# Recognition of a Bradyrhizobium protoglobin by a nanobody

The target was a protoglobin from Bradyrhizobium, a member of the largely helical globin family, and the binder was a 115-residue nanobody.

Target sequence: MSPDWNAIRLDLLGVDEAMRATLREMRPFFARVLPDILARFYDKVRQYDPSCGIPGEDAMQDAIRMQLQHWNLIGGGEFGLAYISSIARFCELNQRAGVAPQWYIGCRLMFVADQLIRAVETEVQVPDGVTAAQAARDKKAEMVKAIAKANMLDTEYMVAHCLGANREARNDSVTDAGDRFRASITLLMNASSEPERSGRAVA

Starting nanobody sequence: QVQLVESGGGLVQAGGSLRLSCAASGFSVRIDIIYWYRQAPGKEREWVAAIASLFGLIEYADSVKGRFTISRDNAKNTVYLQMNSLKPEDTAVYYCYVEKGREYWGQGTQVTVSA

The two are predicted to dock like this:
């Protein structure tokens, strides 16, 4: 019979019940720290690429709200239909807004993961006392591992859905979408320049 | 652009079977999540099943689990709902649904299960 590929994927990454429980415990932490992290991310986007599709404060606040809802689903630890639906909705929002994939997939995930890990370092104190200090260090390690695994899983689902959707759109609309998509991927991989070749391919 | 067309509904006796089809255009059933909903007279629309093929995820409502099977045919860009062991309480208009920036519903297909 068909294997449960979602369950296999979660097992491969070691998303066990202990990690799910850690993510659930981290829900208040996510809710507290992510608003500022995301605001700083979008400030960088506007500063670095003022032509992107997030031109105003209202659109930025909507994007932040959607991502907070998404991280609340991650903090549920389930990674099922609701989580996958949130991935799809997030991809559609950014694609309709004209935001390049290197921003909403690559740069966002790298920045958010880094900033969440830094927040663990500053927010979770290591007390005096051998036993209490060890417990705090163990807890911080668990939190960092949970952030890293959630980020890797989020990246895999985002890439699979967002890039797959663009490939299907390319089959329907010949040159423009394909060229923009390939240029966006090249920019993400290169990080220094746009592709020098931007030819049209007609099927 | 995005269109969903259901077919395969009809009248069947309790314990019987039907296979519904949802023919999709304007998007890919392999990439996007396809849902089946149903609405009985005087009741709110309720979720029945979903297939997220890209991720290998299929889910069913508890009321149909073990009796209904969702599947797809990528070549025809079509999703199917095989309904077995039908009960009178399964009587409803069945809809397929996709969300791509907005909600898209098919016109629905009537399923009637007689006692």
């Amino acid at each position: 019979m068909s294997p449960d590929w979602n369950a296999i994927r979660l097992d491969l990454l070691g998303v066990d019940e202990a990690m799910r429980a850690t993510l659930r415990e981290m829900r208040p932490f996510f809710a507290r720290v992510l608003p500022d992290i995301l605001a700083r991310f979008y400030d960088k986007v506007r500063q670095y690429d003022p032509s992107c599709g997030i031109p105003g404060e209202d659109a930025m606040q909507d994007a932040i709200r959607m991502q907070l809802q998404h991280w609340n689903l991650i903090g549920g630890g389930e990674f099922g239909l609701a989580y996958i639906s949130s991935i799809a909705r997030f991809c559609e929002l950014n694609q309709r807004a004209g935001v390049a994939p290197q921003w909403y997939i690559g740069c966002r995930l790298m920045f958010v993961a880094d900033q969440l890990i830094r927040a663990v370092e500053t927010e979770v104190q290591v007390p005096d006392g051998v036993t209490a200090a060890q417990a705090a260090r163990d807890k911080k390690a668990e939190m960092v591992k949970a952030i890293a695994k959630a980020n890797m899983l989020d990246t895999e689902y985002m890439v699979a859905h967002c890039l797959g959707a663009n490939r299907e759109a390319r089959n329907d609309s010949v040159t423009d979408a394909g060229d923009r998509f390939r240029a966006s991927i090249t920019l993400l991989m290169n990080a220094s320049s746009e592709p020098e070749r931007s030819g049209r391919a007609v099927a | 652009q995005v269109q969903l067309v259901e077919s395969g509904g009809g009248l069947v006796q309790a314990g019987g079977s039907l296979r519904l089809s949802c023919a999709a255009s304007g998007f890919s059933v392999r990439i996007d999540i396809i849902y089946w909903y149903r609405q009985a007279p005087g009741k709110e629309r309720e979720w029945v099943a979903a297939i997220a093929s890209l991720f290998g995820l299929i889910e069913y409502a508890d009321s149909v689990k073990g009796r209904f099977t969702i599947s797809r045919d990528n070549a025809k860009n079509t999703v199917y709902l095989q309904m077995n062991s039908l009960k009178p309480e399964d009587t409803a208009v069945y809809y397929c649904y996709v969300e791509k920036g907005r909600e898209y519903w098919g016109q629905g297909t009537q399923v009637t299960v007689s006692a």

All structures and binding outcomes described here were predicted by computation, and none was measured in an assay.

The site comprised the target's N-terminal segment and two mostly helical stretches, Gly80 to Arg96 and Glu156 to Glu168. It offered nonpolar side chains, such as Leu81 and Ile84, alongside charges of both signs.

Nanobody residues are numbered sequentially along the chain rather than by an antibody scheme. Every replacement was in the nanobody, and each mutant was compared with the parent sequence, the most favorable design at that point.

## 1. Asp32Arg, Phe55Tyr and Gly56Arg

In our computational screen, Asp32Arg, Phe55Tyr and Gly56Arg together were predicted to strengthen binding. In CDR1, Asp32 had only grazed target His161, whereas Arg32 formed salt bridges with target Glu92 and Glu168, plausibly a better match for that acidic pair. In CDR2, Tyr55 hydrogen-bonded to target His161 but lacked the backbone bond Phe55 had made to target Asn6, and Arg56 rested against target Trp5. Nanobody Arg30 lost its salt bridge to target Glu168. No replacement could be credited alone, and all three entered the parent sequence.

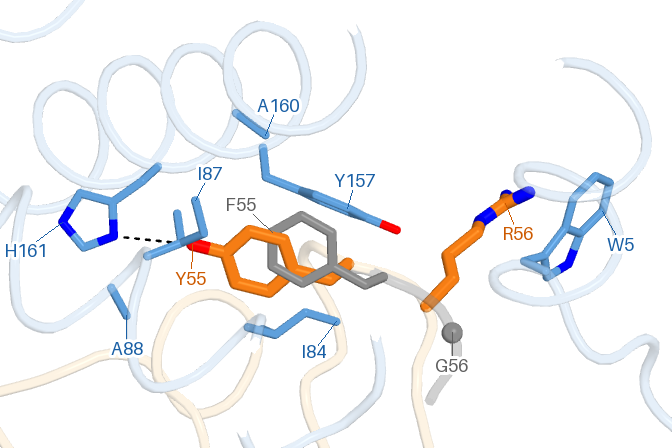
Phe55Tyr and Gly56Arg near target Trp5, Ile84, Tyr157 and His161, with old side chains gray, new ones orange and target residues blue. Here and below, any dashes link polar atoms that lie close in one sampled model; the text goes by what most predictions agree on, which may be fewer bonds.

## 2. Phe27Arg and Gly101Arg

On this prediction, Phe27Arg with Gly101Arg would make binding much weaker. The mutant could not be placed reliably on the target. Phe27 in CDR1 had only brushed target Glu168, while the backbone of Gly101 in CDR3 had hydrogen-bonded to target Glu92. Arginine may have crowded that close approach, but the two effects were not separated. The parent sequence was kept.

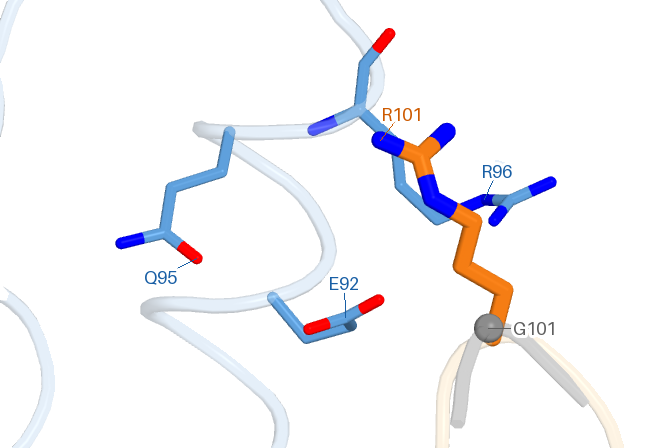
Gly101Arg laid onto the parent's pose, beside target Glu92, Gln95 and Arg96.

## 3. Arg32Lys and Tyr55Arg

The predicted effect of Arg32Lys and Tyr55Arg on affinity was strongly detrimental. No dependable complex emerged, and both were discarded. Lysine preserved the charge at position 32 but lacked the broad guanidinium group that had bridged target Glu92 and Glu168. Arginine at 55 brought a charge where tyrosine had lain against target Ile84 and Tyr157. Either could have been responsible.

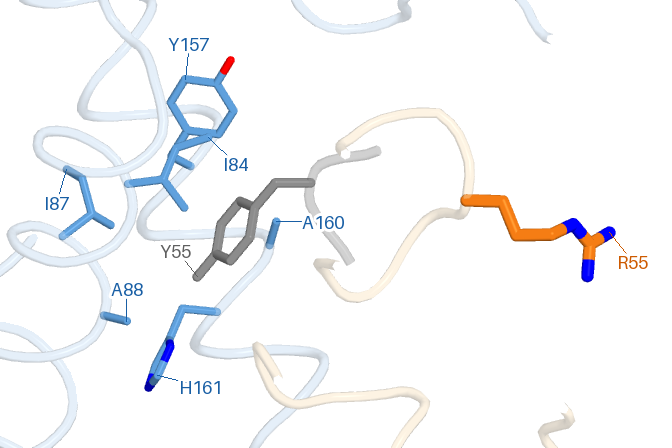
Tyr55Arg laid onto the parent's pose, among target Ile84, Tyr157, Ala160 and His161.

## 4. Tyr35Trp, Leu54Tyr and Glu59Thr

Tyr35Trp, Leu54Tyr and Glu59Thr were jointly predicted to weaken binding greatly. The binding mode became uncertain, and none was retained. In the parent, Tyr35 of CDR1 hydrogen-bonded to target Ser85, while in CDR2 Leu54 touched target Ala160 and Glu59 bonded to the backbone of target Leu81. Enlarging two side chains and shortening the third may have disturbed several contacts at once.

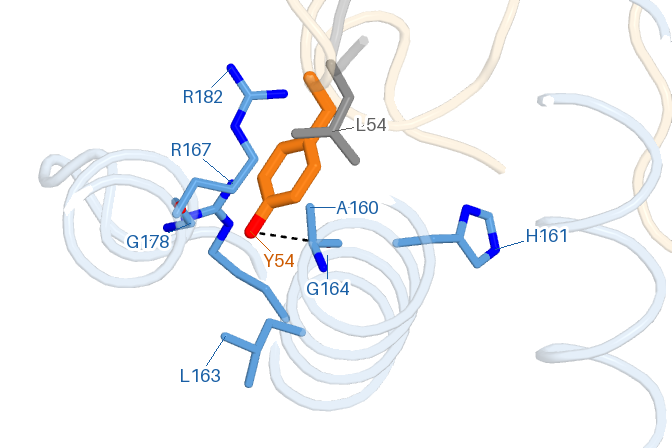
Leu54Tyr near target Ala160, His161, Gly164 and Arg167.

## 5. Phe27His

By the same calculation, Phe27His alone would make binding much weaker. It left no convincing arrangement of the two proteins and was dropped. The faint contact between Phe27 and target Glu168 did not explain so large a change. Phenylalanine here often supports the fold of CDR1, so the effect may have been indirect.

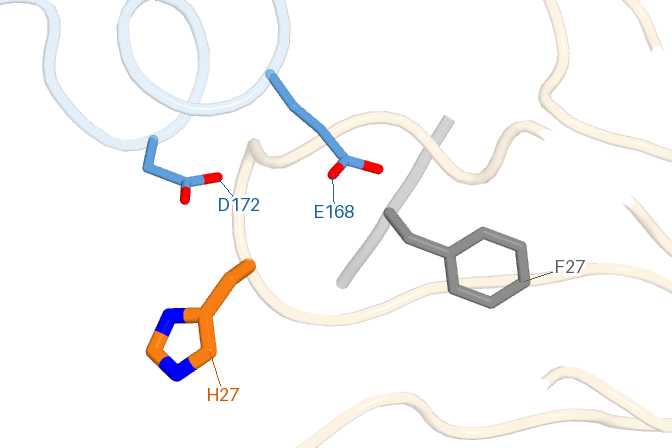
Phe27His laid onto the parent's pose, near target Glu168 and Asp172.

## 6. Ile33His

For Ile33His, the expected effect on affinity was severely detrimental. Ile33 in CDR1 had made a hydrophobic contact with target Ile84, and with histidine the nanobody found no well-defined position. A polar, flat ring was probably a poor partner for that aliphatic surface. The parent sequence stood.

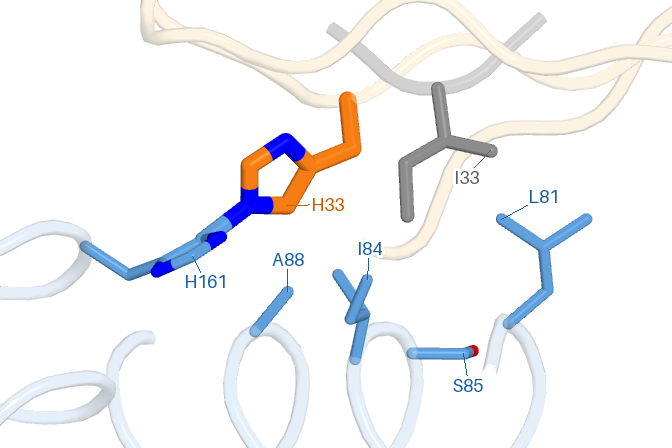
Ile33His beside target Leu81, Ile84, Ser85 and Ala88.

## 7. Ile33Val

In the screen, Ile33Val was predicted to weaken binding. The loss was smaller than with histidine, although the complex was again unresolved. Valine remained nonpolar and branched but was one carbon smaller, suggesting that contact with target Ile84 depended on reach as well as hydrophobicity. Isoleucine stayed.

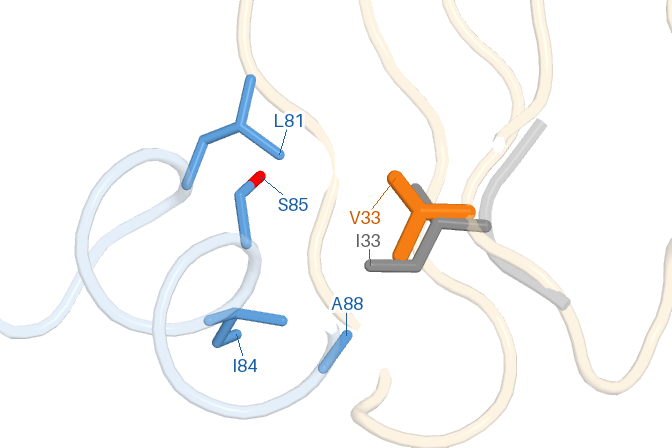
Ile33Val facing target Leu81, Ile84 and Ser85.

## 8. Leu57Ile

According to the model, Leu57Ile would make binding weaker. Leu57 in CDR2 had touched target Asn6, Gly80, Leu81 and Ile84, whereas its isomer kept Asn6 and Ile84 but lost Gly80 and Leu81. Moving the branch nearer the backbone apparently spoiled the fit, and leucine was retained.

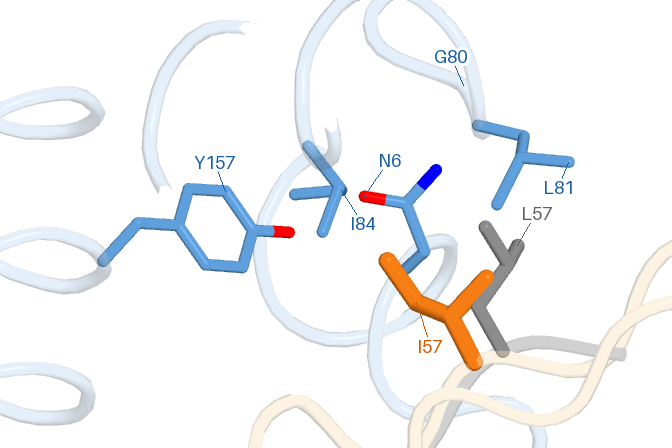
Leu57Ile among target Asn6, Gly80, Leu81 and Ile84.

## 9. Glu59Arg

The computed effect of Glu59Arg on affinity was strongly detrimental. The mutant yielded no trustworthy complex and was set aside. Glu59 had lain against target Leu81 and hydrogen-bonded to its backbone. A carboxylate can accept a bond from a backbone amide, a role that the longer, positive arginine presumably could not fill.

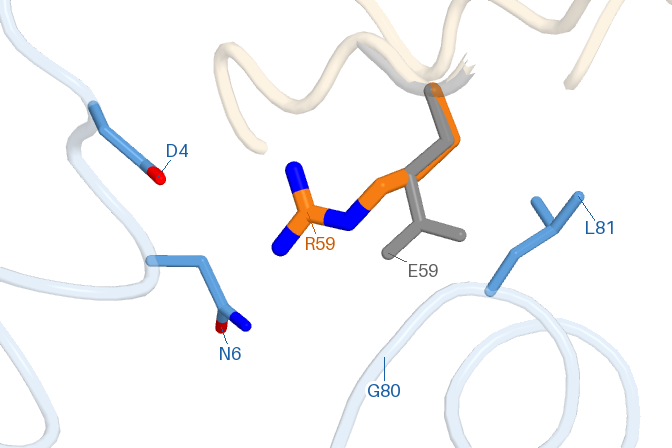
Glu59Arg laid onto the parent's pose, near target Asp4, Asn6, Gly80 and Leu81.

## 10. Glu99Met

In our screen, Glu99Met was predicted to strengthen binding. This CDR3 position exchanged a salt bridge with target Arg89 for packing against target Glu92 and Leu93. The nanobody shifted, and its Glu103 paired with Arg89 instead, while its Lys100 paired with target Glu168. Methionine probably helped by covering nonpolar surface and removing a negative charge near Glu92. It joined the parent sequence.

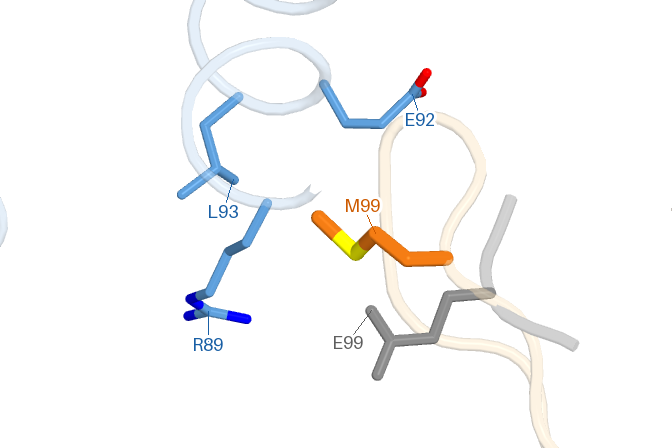
Glu99Met beside target Arg89, Glu92 and Leu93.

## 11. Tyr35Phe and Tyr55Arg

On this prediction, Tyr35Phe with Tyr55Arg would make binding far weaker. No reliable placement was found, and the parent was unchanged. Phe35 lacked the hydroxyl that had bonded to target Ser85. Arg55 replaced a ring that now lay against target Arg9, Ile84, Tyr157 and Ala160, so charge repulsion was possible. As in mutant 3, however, Tyr55Arg was not tested alone.

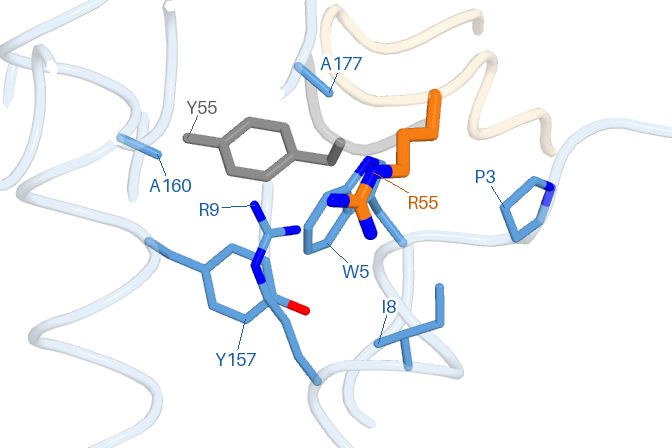
Tyr55Arg laid onto the parent's pose, near target Trp5, Arg9, Tyr157 and Ala160.

## 12. Arg32Ser and Arg56Asp

The predicted effect on affinity of Arg32Ser with Arg56Asp was highly detrimental. Asp56 stayed against target Trp5 and gained a salt bridge to target Arg9, but Ser32 made no lasting contact, forfeiting the bridges to target Glu92 and Glu168. The nanobody moved, and its Met99 left target Glu92 and Leu93. The new ion pair evidently did not offset these losses, and neither replacement was kept.

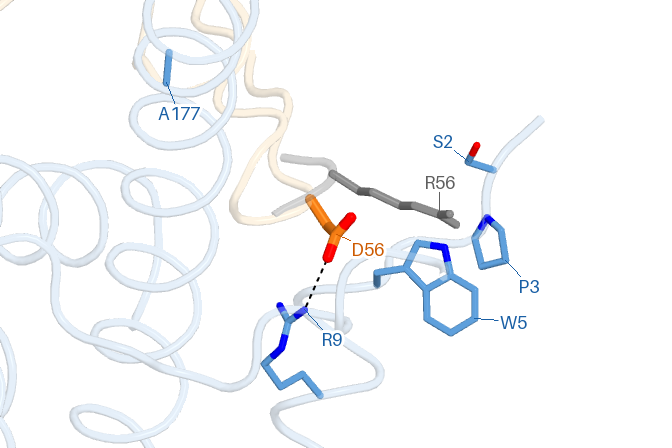
Arg56Asp near target Pro3, Trp5 and Arg9.

## 13. Tyr35Ser, Glu59Asp and Gly101Thr

Tyr35Ser, Glu59Asp and Gly101Thr together were predicted to weaken binding sharply. The complex was poorly defined, and the parent was retained. All three parental residues had made hydrogen bonds, to target Ser85, Leu81 and Glu92 respectively. Serine and aspartate may have been too short to preserve theirs, and threonine may have constrained CDR3, but their shares were unknown.

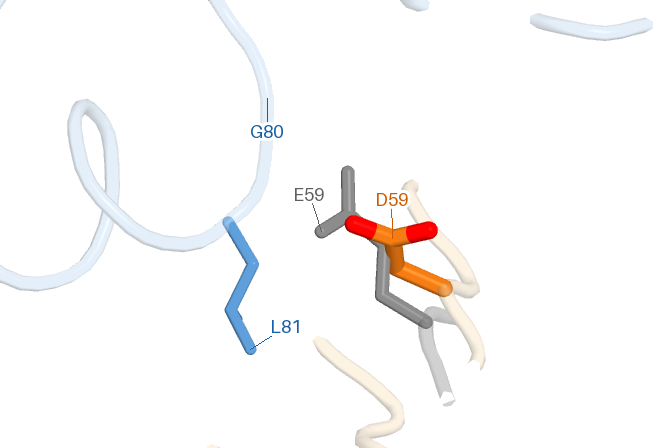
Glu59Asp beside target Gly80 and Leu81.

## 14. Ser28Asn and Ile33Val

As modelled, Ser28Asn with Ile33Val would make binding weaker. In a shifted complex, Asn28 of CDR1 preserved the backbone hydrogen bond to target Glu168 and added packing there, while Val33 only skimmed target Leu81 and Ile84. This agreed with the predicted cost of valine alone in mutant 7. Neither was carried forward.

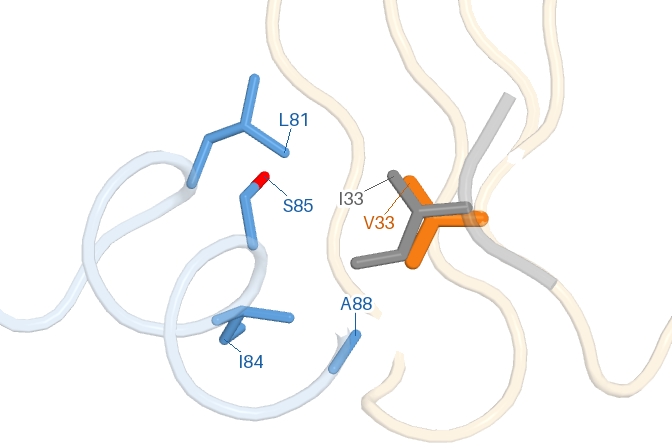
Ile33Val near target Leu81, Ile84, Ser85 and Ala88.

## 15. Arg30Tyr and Tyr35Trp

The expected effect of Arg30Tyr and Tyr35Trp on affinity was strongly detrimental. Position 30 in CDR1 had no stable target contact before or after. Trp35 touched target Leu81 and Ser85 but lost the hydrogen bond to the latter. The larger ring may have displaced the nanobody, whose Tyr55 lost a backbone bond to target Tyr157 and whose Met99 left target Glu92 and Leu93. The parent was kept.

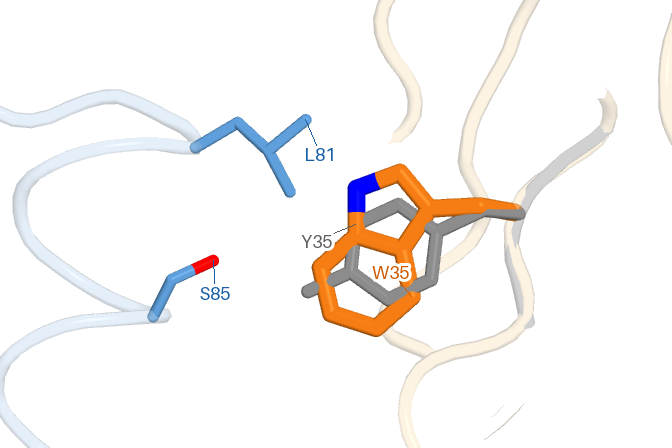
Tyr35Trp beside target Leu81 and Ser85, with the parent laid onto the mutant's pose.

## 16. Arg30Ser and Tyr55Met

In the screen, Arg30Ser with Tyr55Met was predicted to strengthen binding greatly. Position 30 remained out of steady contact. Met55 gave up the bond to target Tyr157 but lay against target Trp5, Asn6, Arg9, Ile84 and Tyr157, and its backbone hydrogen-bonded to those of Trp5 and Asn6. As the nanobody shifted, Leu54 gained target Tyr157 and His161, while Lys100 lost its bridge to target Glu168. Flexible methionine plausibly seated CDR2 more closely, though a contribution from Ser30 could not be excluded. Both entered the parent sequence.

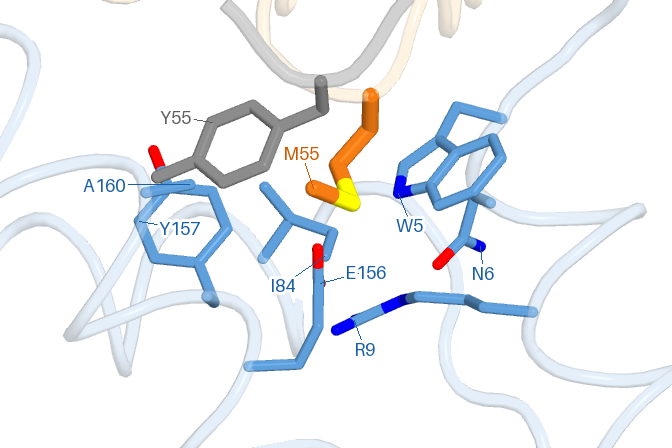
Tyr55Met among target Trp5, Asn6, Arg9, Ile84 and Tyr157.

## 17. Arg32Asn and Leu54Phe

On this prediction, Arg32Asn with Leu54Phe would make binding much weaker. The mutant had no secure orientation and was not adopted. Neutral asparagine could not reproduce the salt bridges to target Glu92 and Glu168, and phenylalanine may have been too bulky where leucine met target Tyr157, Ala160 and His161.

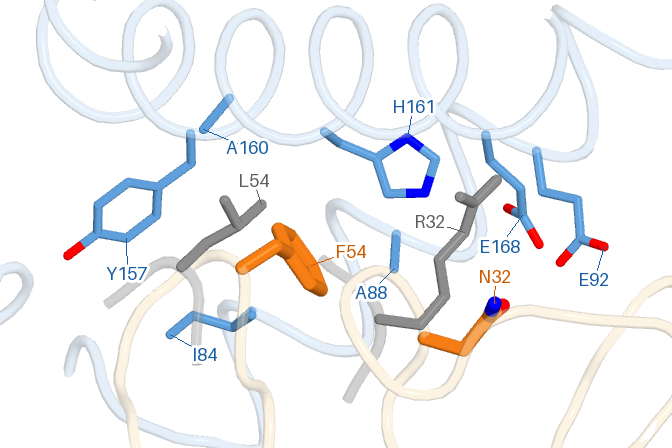
Leu54Phe and Arg32Asn near target Glu92, Tyr157, Ala160, His161 and Glu168.

## 18. Leu54Phe and Lys100Gln

The computed effect of Leu54Phe and Lys100Gln on affinity was severely detrimental. Again no credible complex formed, and the parent stood. Lys100 in CDR3 had been only loosely associated with target Glu92 and Glu168, so suspicion fell on the ring at 54, shared with mutant 17. Losing a positive charge near those glutamates might also have mattered.

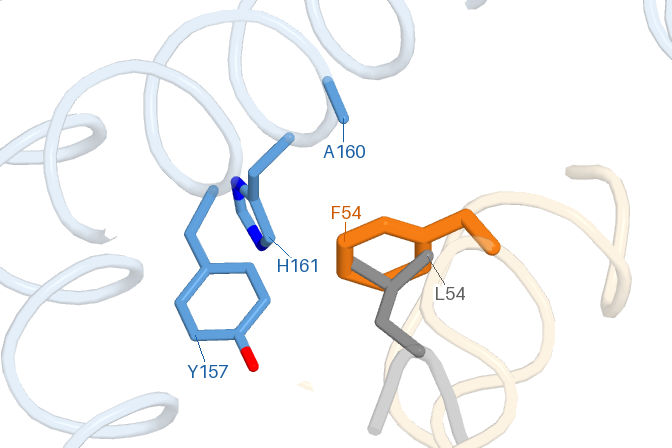
Leu54Phe against target Tyr157, Ala160 and His161.

## The resulting design and the preferences of the site

Mutant 16 was the best design overall, with a confidently modelled interface and far stronger predicted binding than the starting nanobody. It carried Arg30Ser, Asp32Arg, Phe55Met, Gly56Arg and Glu99Met.

Final nanobody sequence: QVQLVESGGGLVQAGGSLRLSCAASGFSVSIRIIYWYRQAPGKEREWVAAIASLMRLIEYADSVKGRFTISRDNAKNTVYLQMNSLKPEDTAVYYCYVMKGREYWGQGTQVTVSA

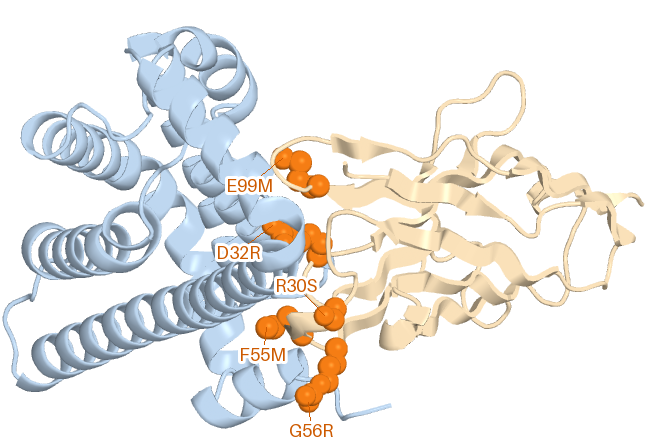
The final complex, with the target pale blue, the nanobody pale orange and side chains that differ from the start as orange spheres.

The predictions favored a closely fitted nonpolar center. On the nanobody, this meant isoleucine at 33 against target Ile84, leucine at 57 with framework Trp47 against target Leu81, and leucine at 54 against target Tyr157, Ala160 and His161. Methionine was favored at 99, beside target Leu93, and was present in the best design at 55, where the backbone paired with the target's N-terminal segment.

Around this center, the predictions favored arginine at 32 between target Glu92 and Glu168, tyrosine at 35 for target Ser85, and glutamate at 59 for the backbone of target Leu81. Nanobody Ser28 and Gly101 supplied backbone hydrogen bonds to target Glu168 and Glu92, respectively.

Single replacements argued against histidine at 27 or 33, valine at 33, isoleucine at 57 and arginine at 59. Combined replacements argued, less directly, against aromatic rings at 54, arginine at 55, and giving up Arg32, Tyr35 or Gly101.